Biochemist: An arginine sits in a loop of our target, heat-shock protein HslJ from Psychromonas sp. psych-6C06, facing an antibody Fv.

The target: MRTIKMKFASIALLSVSTLLFACSNEANNIAPLALKDIQKQWQLTSIDGKTLETESTLSIDEQAKASGNLGCNNFFGVVELDTNKVRIDKMGSTRKMCEPQVNDIEMSVSSTLSNWSEVSIKDQQLLLTGDKHTLTYSLK

The starting Fv: VH: QVQLVQSGAEVKKPGSSVKVSCKASGYTSTDYYINWVRQAPGQGLEWIGQIDLGDGNANYNAKFQGRVTITVDKSTTTAYMELSSLRSEDTAVYFCAGPDTPEEGTRKEYWGQGTTVTVSS VL: DIQMTQSPSSLSASVGDRVTITCKASQDIIKYLAWYQQKPGKAPKFLIYYADNPHWGVPDRFSGSGSGTDFTLTISSLQPEDFATYFCQQLWYGGLTFGQGTKLEIK

Predicted structure:
Amino acid sequence: MRTIKMKFASIALLSVSTLLFACSNEANNIAPLALKDIQKQWQLTSIDGKTLETESTLSIDEQAKASGNLGCNNFFGVVELDTNKVRIDKMGSTRKMCEPQVNDIEMSVSSTLSNWSEVSIKDQQLLLTGDKHTLTYSLK
Amino acid sequence: QVQLVQSGAEVKKPGSSVKVSCKASGYTSTDYYINWVRQAPGQGLEWIGQIDLGDGNANYNAKFQGRVTITVDKSTTTAYMELSSLRSEDTAVYFCAGPDTPEEGTRKEYWGQGTTVTVSS
Amino acid sequence: DIQMTQSPSSLSASVGDRVTITCKASQDIIKYLAWYQQKPGKAPKFLIYYADNPHWGVPDRFSGSGSGTDFTLTISSLQPEDFATYFCQQLWYGGLTFGQGTKLEIK
Repeated sequence: MRTIKMKFASIALLSVSTLLFACSNEANNIAPLALKDIQKQWQLTSIDGKTLETESTLSIDEQAKASGNLGCNNFFGVVELDTNKVRIDKMGSTRKMCEPQVNDIEMSVSSTLSNWSEVSIKDQQLLLTGDKHTLTYSLK
Repeated sequence: QVQLVQSGAEVKKPGSSVKVSCKASGYTSTDYYINWVRQAPGQGLEWIGQIDLGDGNANYNAKFQGRVTITVDKSTTTAYMELSSLRSEDTAVYFCAGPDTPEEGTRKEYWGQGTTVTVSS
Repeated sequence: DIQMTQSPSSLSASVGDRVTITCKASQDIIKYLAWYQQKPGKAPKFLIYYADNPHWGVPDRFSGSGSGTDFTLTISSLQPEDFATYFCQQLWYGGLTFGQGTKLEIK
């Protein structure tokens, strides 16, 4: 009598605890990015899942300096990385006049880069998720 | 060090043209662009247009489209702004400005000394 | 074209005062805004880029702020050499237009 009741209680406790723990731990266990993981030359492939015809780039060097092209204008700044968030601080750009559709691309890219965004690397793609836009970069 | 040196003052009659030069020195690359800005007496600043020193592409304020031509001579690193069909209201000081040089955490901009263009009968 | 409206058109202030100058864009320009200082008889001087970044050599008393359509230039403690006309310029699209200017006179 005692061994059978203890067996059912042990099995139920183990099963429930293991399943809940496993799901919670896997969902919340994201390794932080190191600066070295993003110190590469990136090419923008999509904004909000839409592929681009306009060339736009992001290069991050060994001193955490950012540079590249927003779509028309060149930009520069300093990378700040905090846990799984990134921004380009002290961001500035050249002052070319651009075609209207390129201005929309530059607006989306510059606003995402100049503010804090969630950053991840998945399948050798750099994903930046900002308040309004998600940028996807591939290695150049 | 970067310098922008403009051509001298001009006195012109209505209906004629003026061509102002802006010689850039101290650049190590032609990936920059020159802006042209004017200021009528007692007035604010007005953007005229710009030119990429590398590829010669120019963009214009629509107000001046059809009357202004901006060009570059890459061999001398000299930009030119030509304004045609001059009117008295084109009397102004004309400035060249640039380049916007991308650098770490800063932007650098240089201005020419200005060229006074006077349009009078 | 994007219209740039500065306020005030002119002001007088004393040495040591905190001064604010505003610039409003007719549409969203993110942070594509520059500030310039122009002293009488001289070319404009680049002061602030990308709305809030001081240009090389600009004194610490100058700061910019804002995004979208509303921007501010602040001089935290006015000095005698700060009397000038101040211009904003939008760098987002079209004519790269300037504001009409704000003339700052020292009392």

Structural biologist: That is the target's Arg95, which meets both the heavy chain (HC) and light chain (LC), each numbered sequentially. All structures and binding changes here are computational predictions, not measurements. Each mutant is compared with the template, the best design so far.

Biochemist: What about HC Asp52 to Glu with HC Asp100 to Tyr?

Structural biologist: The mutant is predicted to bind more weakly. Neither aspartate, in CDR-H2 and CDR-H3 respectively, has a steady target contact, and the mutant's pose is too uncertain to explain the loss.

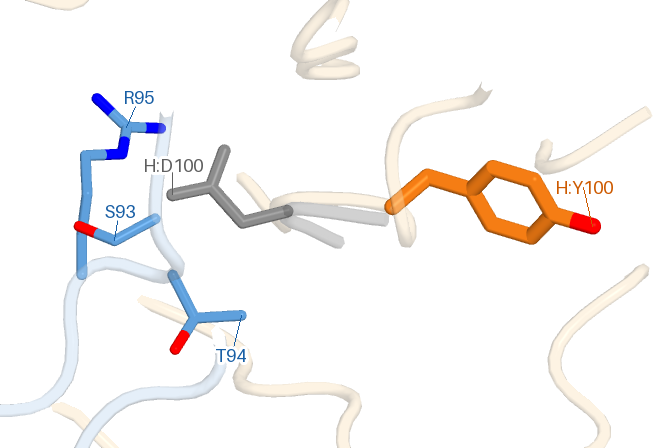
HC Asp100 to Tyr, overlaid on the template's pose near target Ser93, Thr94 and Arg95, with the old side chain gray, the new orange and the target blue. Only one of the repeated predictions is pictured each time, with dashes for its possible hydrogen bonds; the discussion ignores those that don't recur across predictions.

Biochemist: HC Gly105 to Tyr, together with LC Tyr50 to Pro?

Structural biologist: Predicted binding is about the same. HC Tyr105 finds no steady partner. In CDR-L2, LC Tyr50 only grazes the target's Met91, Ser110 and Ser114, and proline still brushes Met91, so perhaps little is lost.

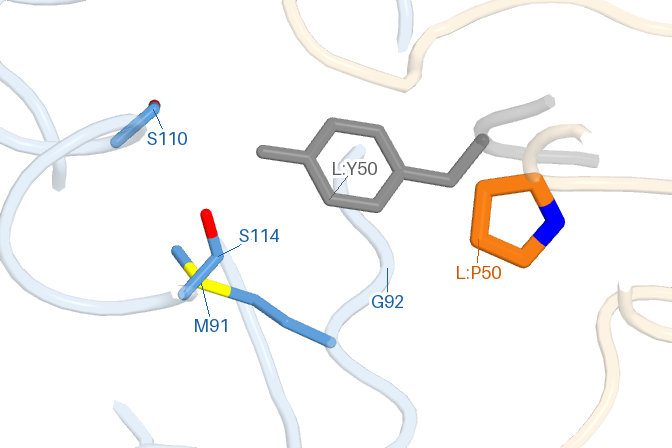
LC Tyr50 to Pro, with target Met91, Gly92, Ser110 and Ser114.

Biochemist: And HC Glu103 to Asp?

Structural biologist: It is computed to be neutral. This CDR-H3 position keeps its charge, and neither side chain holds on to the target.

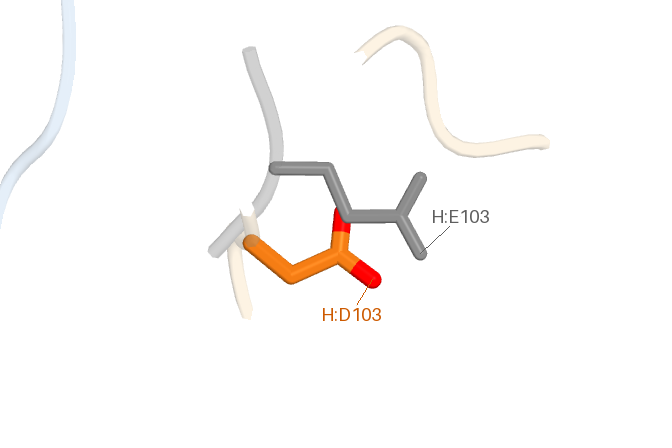
HC Glu103 to Asp, with no target residue near enough to draw.

Biochemist: LC Ile30 to Met plus LC Asn53 to Asp?

Structural biologist: No real change is predicted, though the mutant's pose is unreliable. In the template, LC Ile30 of CDR-L1 rests on the target's Met107 and LC Asn53 skims its Lys90; what their replacements touch is unclear.

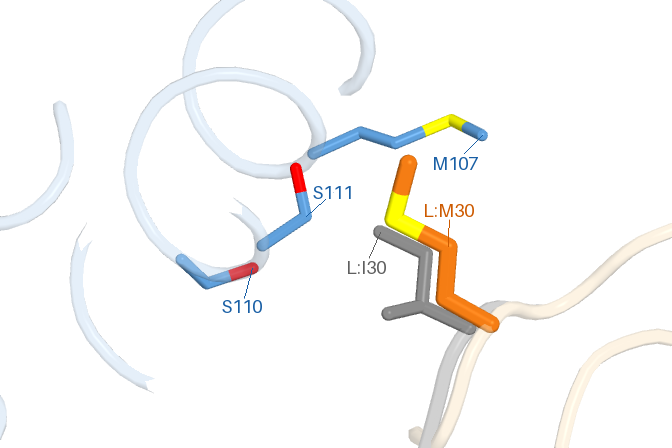
LC Ile30 to Met, overlaid on the template's pose near target Met107, Ser110 and Ser111.

Biochemist: What happens with LC Tyr32 to Phe and LC Leu96 to Ile?

Structural biologist: This mutant is predicted to bind more tightly and becomes the template. In CDR-L1, glancing contacts give way to LC Phe32 lying against the target's helical Ser110. In CDR-L3, LC Ile96 presses on the target's Arg95, which leucine hardly reaches. Shedding a hydroxyl may let the ring settle closer, but either edit could be responsible.

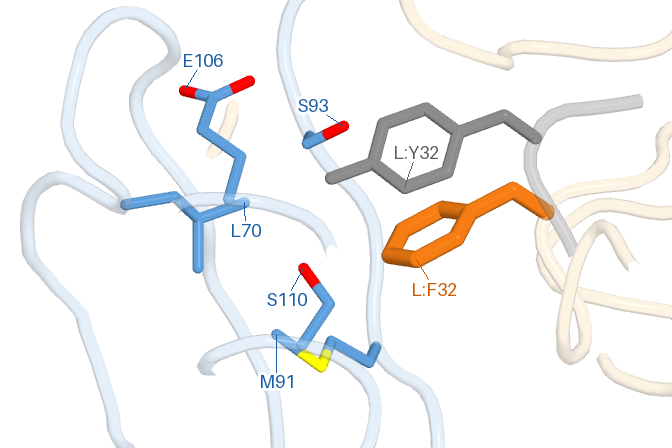
LC Tyr32 to Phe, with target Leu70, Met91, Ser93, Glu106 and Ser110.

Biochemist: LC Tyr93 to Leu?

Structural biologist: Computed binding hardly moves. Both side chains at this CDR-L3 position lean on the target's Asn103, so an aromatic ring seems dispensable.

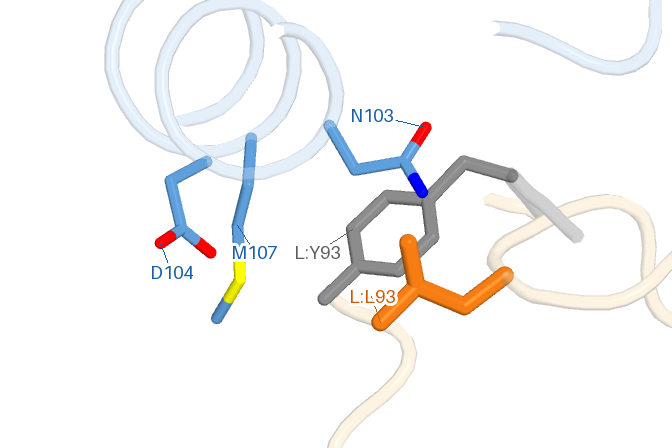
LC Tyr93 to Leu, with target Asn103, Asp104 and Met107.

Biochemist: How about HC Arg107 to Leu?

Structural biologist: That is computed to be strongly favorable, and it is carried forward. The CDR-H3 arginine lies against the target's Phe76 and hydrogen-bonds to its Ser93 backbone, but also brings positive charge close to its Arg95. Leucine gives up the hydrogen bond and keeps the Phe76 contact. Relief of repulsion is a likely reason, and elsewhere LC Asn53 gains a hydrogen bond to the target's Met91 backbone.

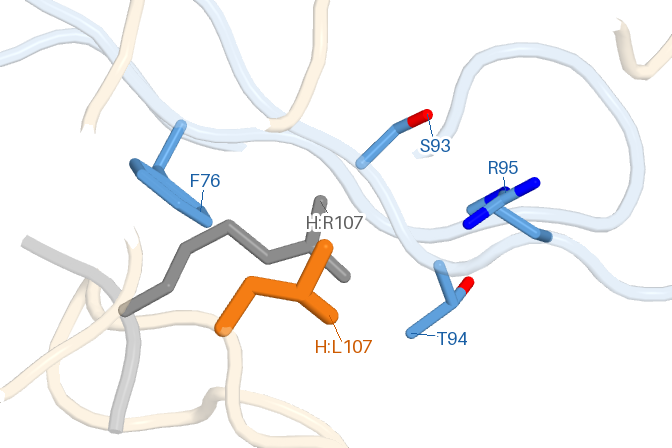
HC Arg107 to Leu, with target Phe76, Ser93, Thr94 and Arg95.

Biochemist: HC Gly105 to Glu, combined with HC Leu107 to Tyr?

Structural biologist: The pair is computed to be unfavorable. HC Glu105 forms a salt bridge with the target's Lys65, while HC Tyr107 leaves the target's Phe76 for Arg95. Losing that hydrophobic contact may outweigh the bridge, although the edits cannot be judged separately.

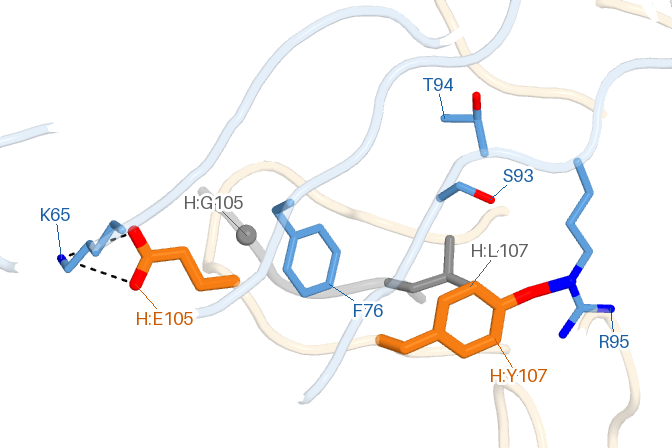
HC Leu107 to Tyr and HC Gly105 to Glu, with target Lys65, Phe76, Ser93, Thr94 and Arg95.

Biochemist: LC Tyr50 to Lys?

Structural biologist: The mutant is predicted to bind far more weakly. In this template, the tyrosine covers the target's Met91 and Ser114 and hydrogen-bonds to the latter. Lysine only skims the target's Leu70, Ser93 and Ser110, and other contacts rearrange. Since proline was tolerated in an earlier double mutant, placing a charge beside this uncharged patch may matter more than losing the ring.

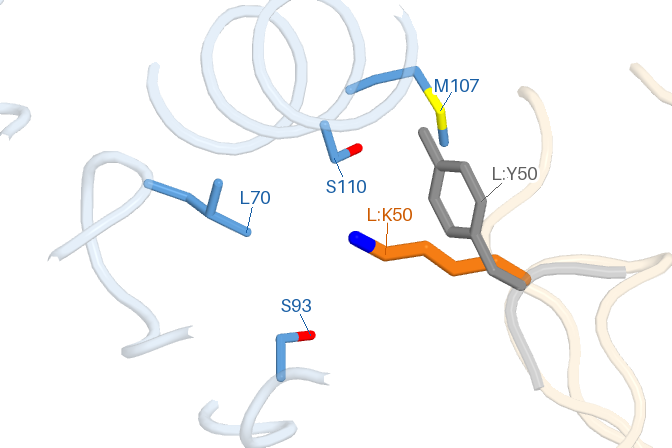
LC Tyr50 to Lys, with the old binder overlaid on the new pose near target Leu70, Ser93, Met107 and Ser110.

Biochemist: What does HC Asp31 to Thr do?

Structural biologist: It leaves predicted binding essentially unchanged. The CDR-H1 aspartate forms a salt bridge with the target's Lys96, and threonine has no steady contact. That bridge apparently adds little, perhaps because water competes for both charges.

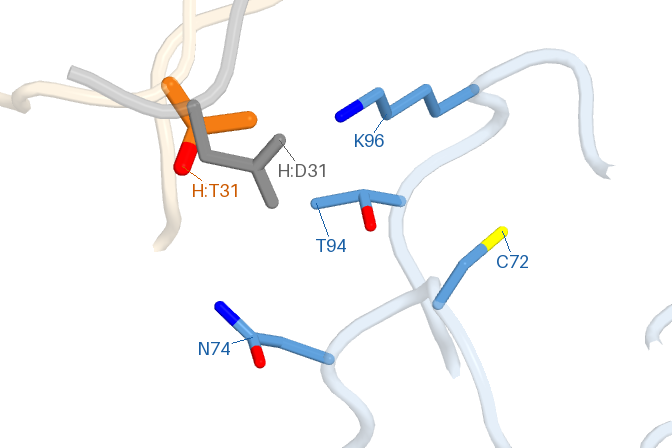
HC Asp31 to Thr, with target Cys72, Asn74, Thr94 and Lys96.

Biochemist: And LC Tyr93 to Asp?

Structural biologist: The edit is computed to be unfavorable. Tyrosine rests against the target's Pro100 and Asn103, whereas aspartate offers just a hydrogen bond to Asn103. With leucine tolerated earlier, this position seems to prefer nonpolar bulk, and the target's nearby Asp104 may repel an acid.

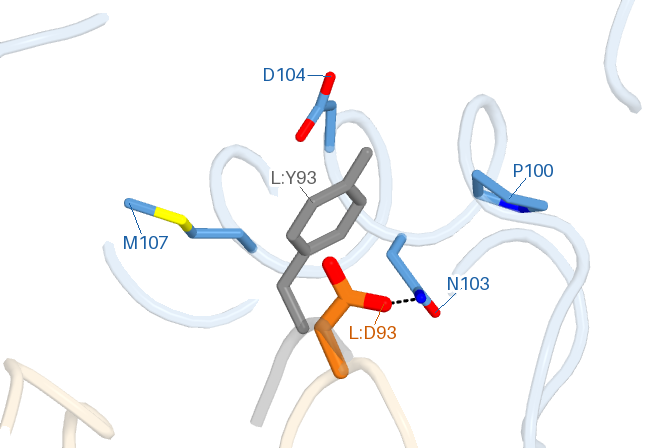
LC Tyr93 to Asp, with target Pro100, Asn103, Asp104 and Met107.

Biochemist: LC Ile96 to Leu, restoring the starting residue?

Structural biologist: This mutant is predicted to bind much more tightly and becomes the template. Neither residue now touches the target steadily, so direct contacts don't explain it. Elsewhere, LC Phe32 gains the target's Met91 and Ser114, and HC Leu107 gains its Gly92, while some polar contacts disappear. Leucine may help indirectly, by changing how the loops sit.

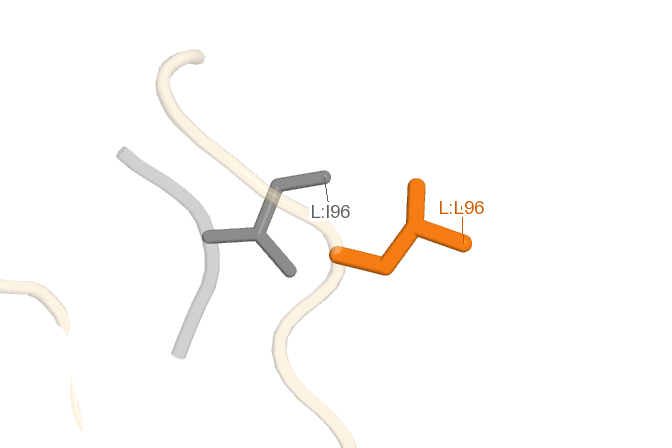
LC Ile96 to Leu, with no target residue within drawing range.

Biochemist: LC Tyr49 to Trp?

Structural biologist: The computed effect is negligible. This framework residue stays on the target's Phe76 and trades its Met91 for Lys90, apparently an even exchange.

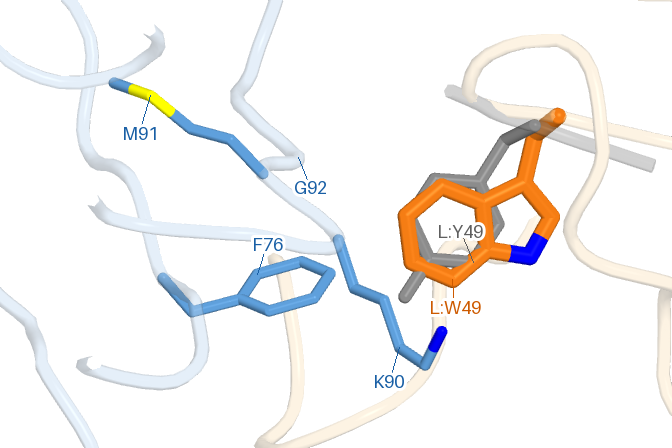
LC Tyr49 to Trp, with target Phe76, Lys90, Met91 and Gly92.

Biochemist: What about LC Gly95 to Ala?

Structural biologist: Binding is predicted to be much weaker. Both residues merely brush the target's Met97, but LC Phe32 loses the target's Met91 and Ser114. CDR-L3 may need a backbone shape that glycine adopts more easily, or lack room for a methyl group.

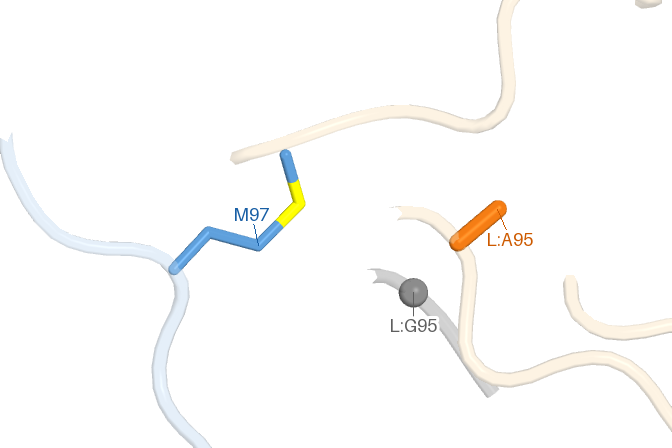
LC Gly95 to Ala, with target Met97.

Biochemist: HC Tyr33 to Phe?

Structural biologist: It is computed to be unfavorable. The CDR-H1 tyrosine lies along the target's Thr94, Arg95 and Lys96 and hydrogen-bonds to the Arg95 backbone. Phenylalanine loses that bond and the Thr94 contact, suggesting that the hydroxyl anchors the ring.

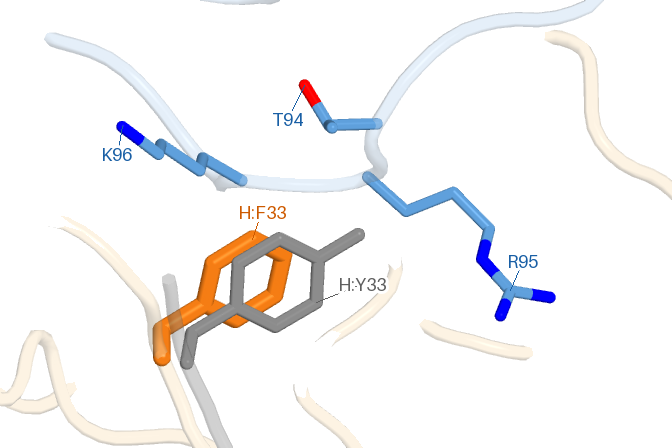
HC Tyr33 to Phe, with target Thr94, Arg95 and Lys96.

Biochemist: Which design comes out best overall?

Structural biologist: The one carrying LC Tyr32 to Phe and HC Arg107 to Leu, with LC Leu96 restored. It is predicted to bind far more tightly than the start, with a confidently modelled interface.

Its sequence: VH: QVQLVQSGAEVKKPGSSVKVSCKASGYTSTDYYINWVRQAPGQGLEWIGQIDLGDGNANYNAKFQGRVTITVDKSTTTAYMELSSLRSEDTAVYFCAGPDTPEEGTLKEYWGQGTTVTVSS VL: DIQMTQSPSSLSASVGDRVTITCKASQDIIKFLAWYQQKPGKAPKFLIYYADNPHWGVPDRFSGSGSGTDFTLTISSLQPEDFATYFCQQLWYGGLTFGQGTKLEIK

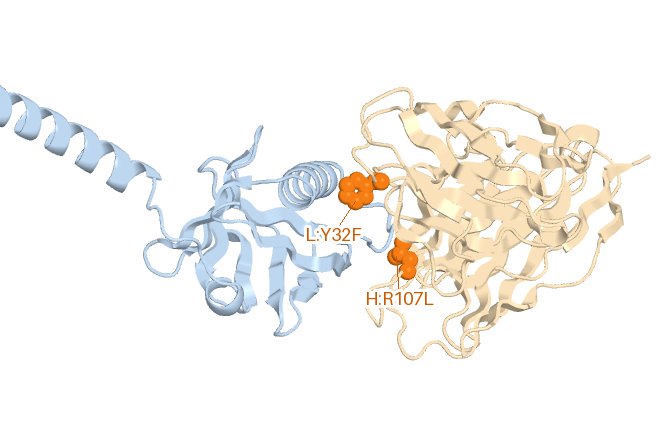
The final complex, with the target pale blue, the binder pale orange and side chains differing from the start as orange spheres.

Biochemist: So what does this target want from a binder?

Structural biologist: The predictions favor backbone hydrogen bonds to its Arg95 loop, surrounded by uncharged packing. HC Tyr33, with its hydroxyl, and HC Gln50 hold that loop, joined by the backbones of LC Leu91 and Trp92. The target's Phe76 suits leucine at HC 107 and an aromatic ring at LC 49. Its Met91 and the helix spanning Met107 to Ser114 are covered by LC Phe32, Tyr50 and Trp92, with a bulky, uncharged side chain favored at LC 93.

The predictions also favor keeping LC Gly95 and Leu96, despite their scant contact. They argue against positive charge at HC 107 or LC 50, an acid at LC 93, and trading hydrophobic packing for an outlying salt bridge.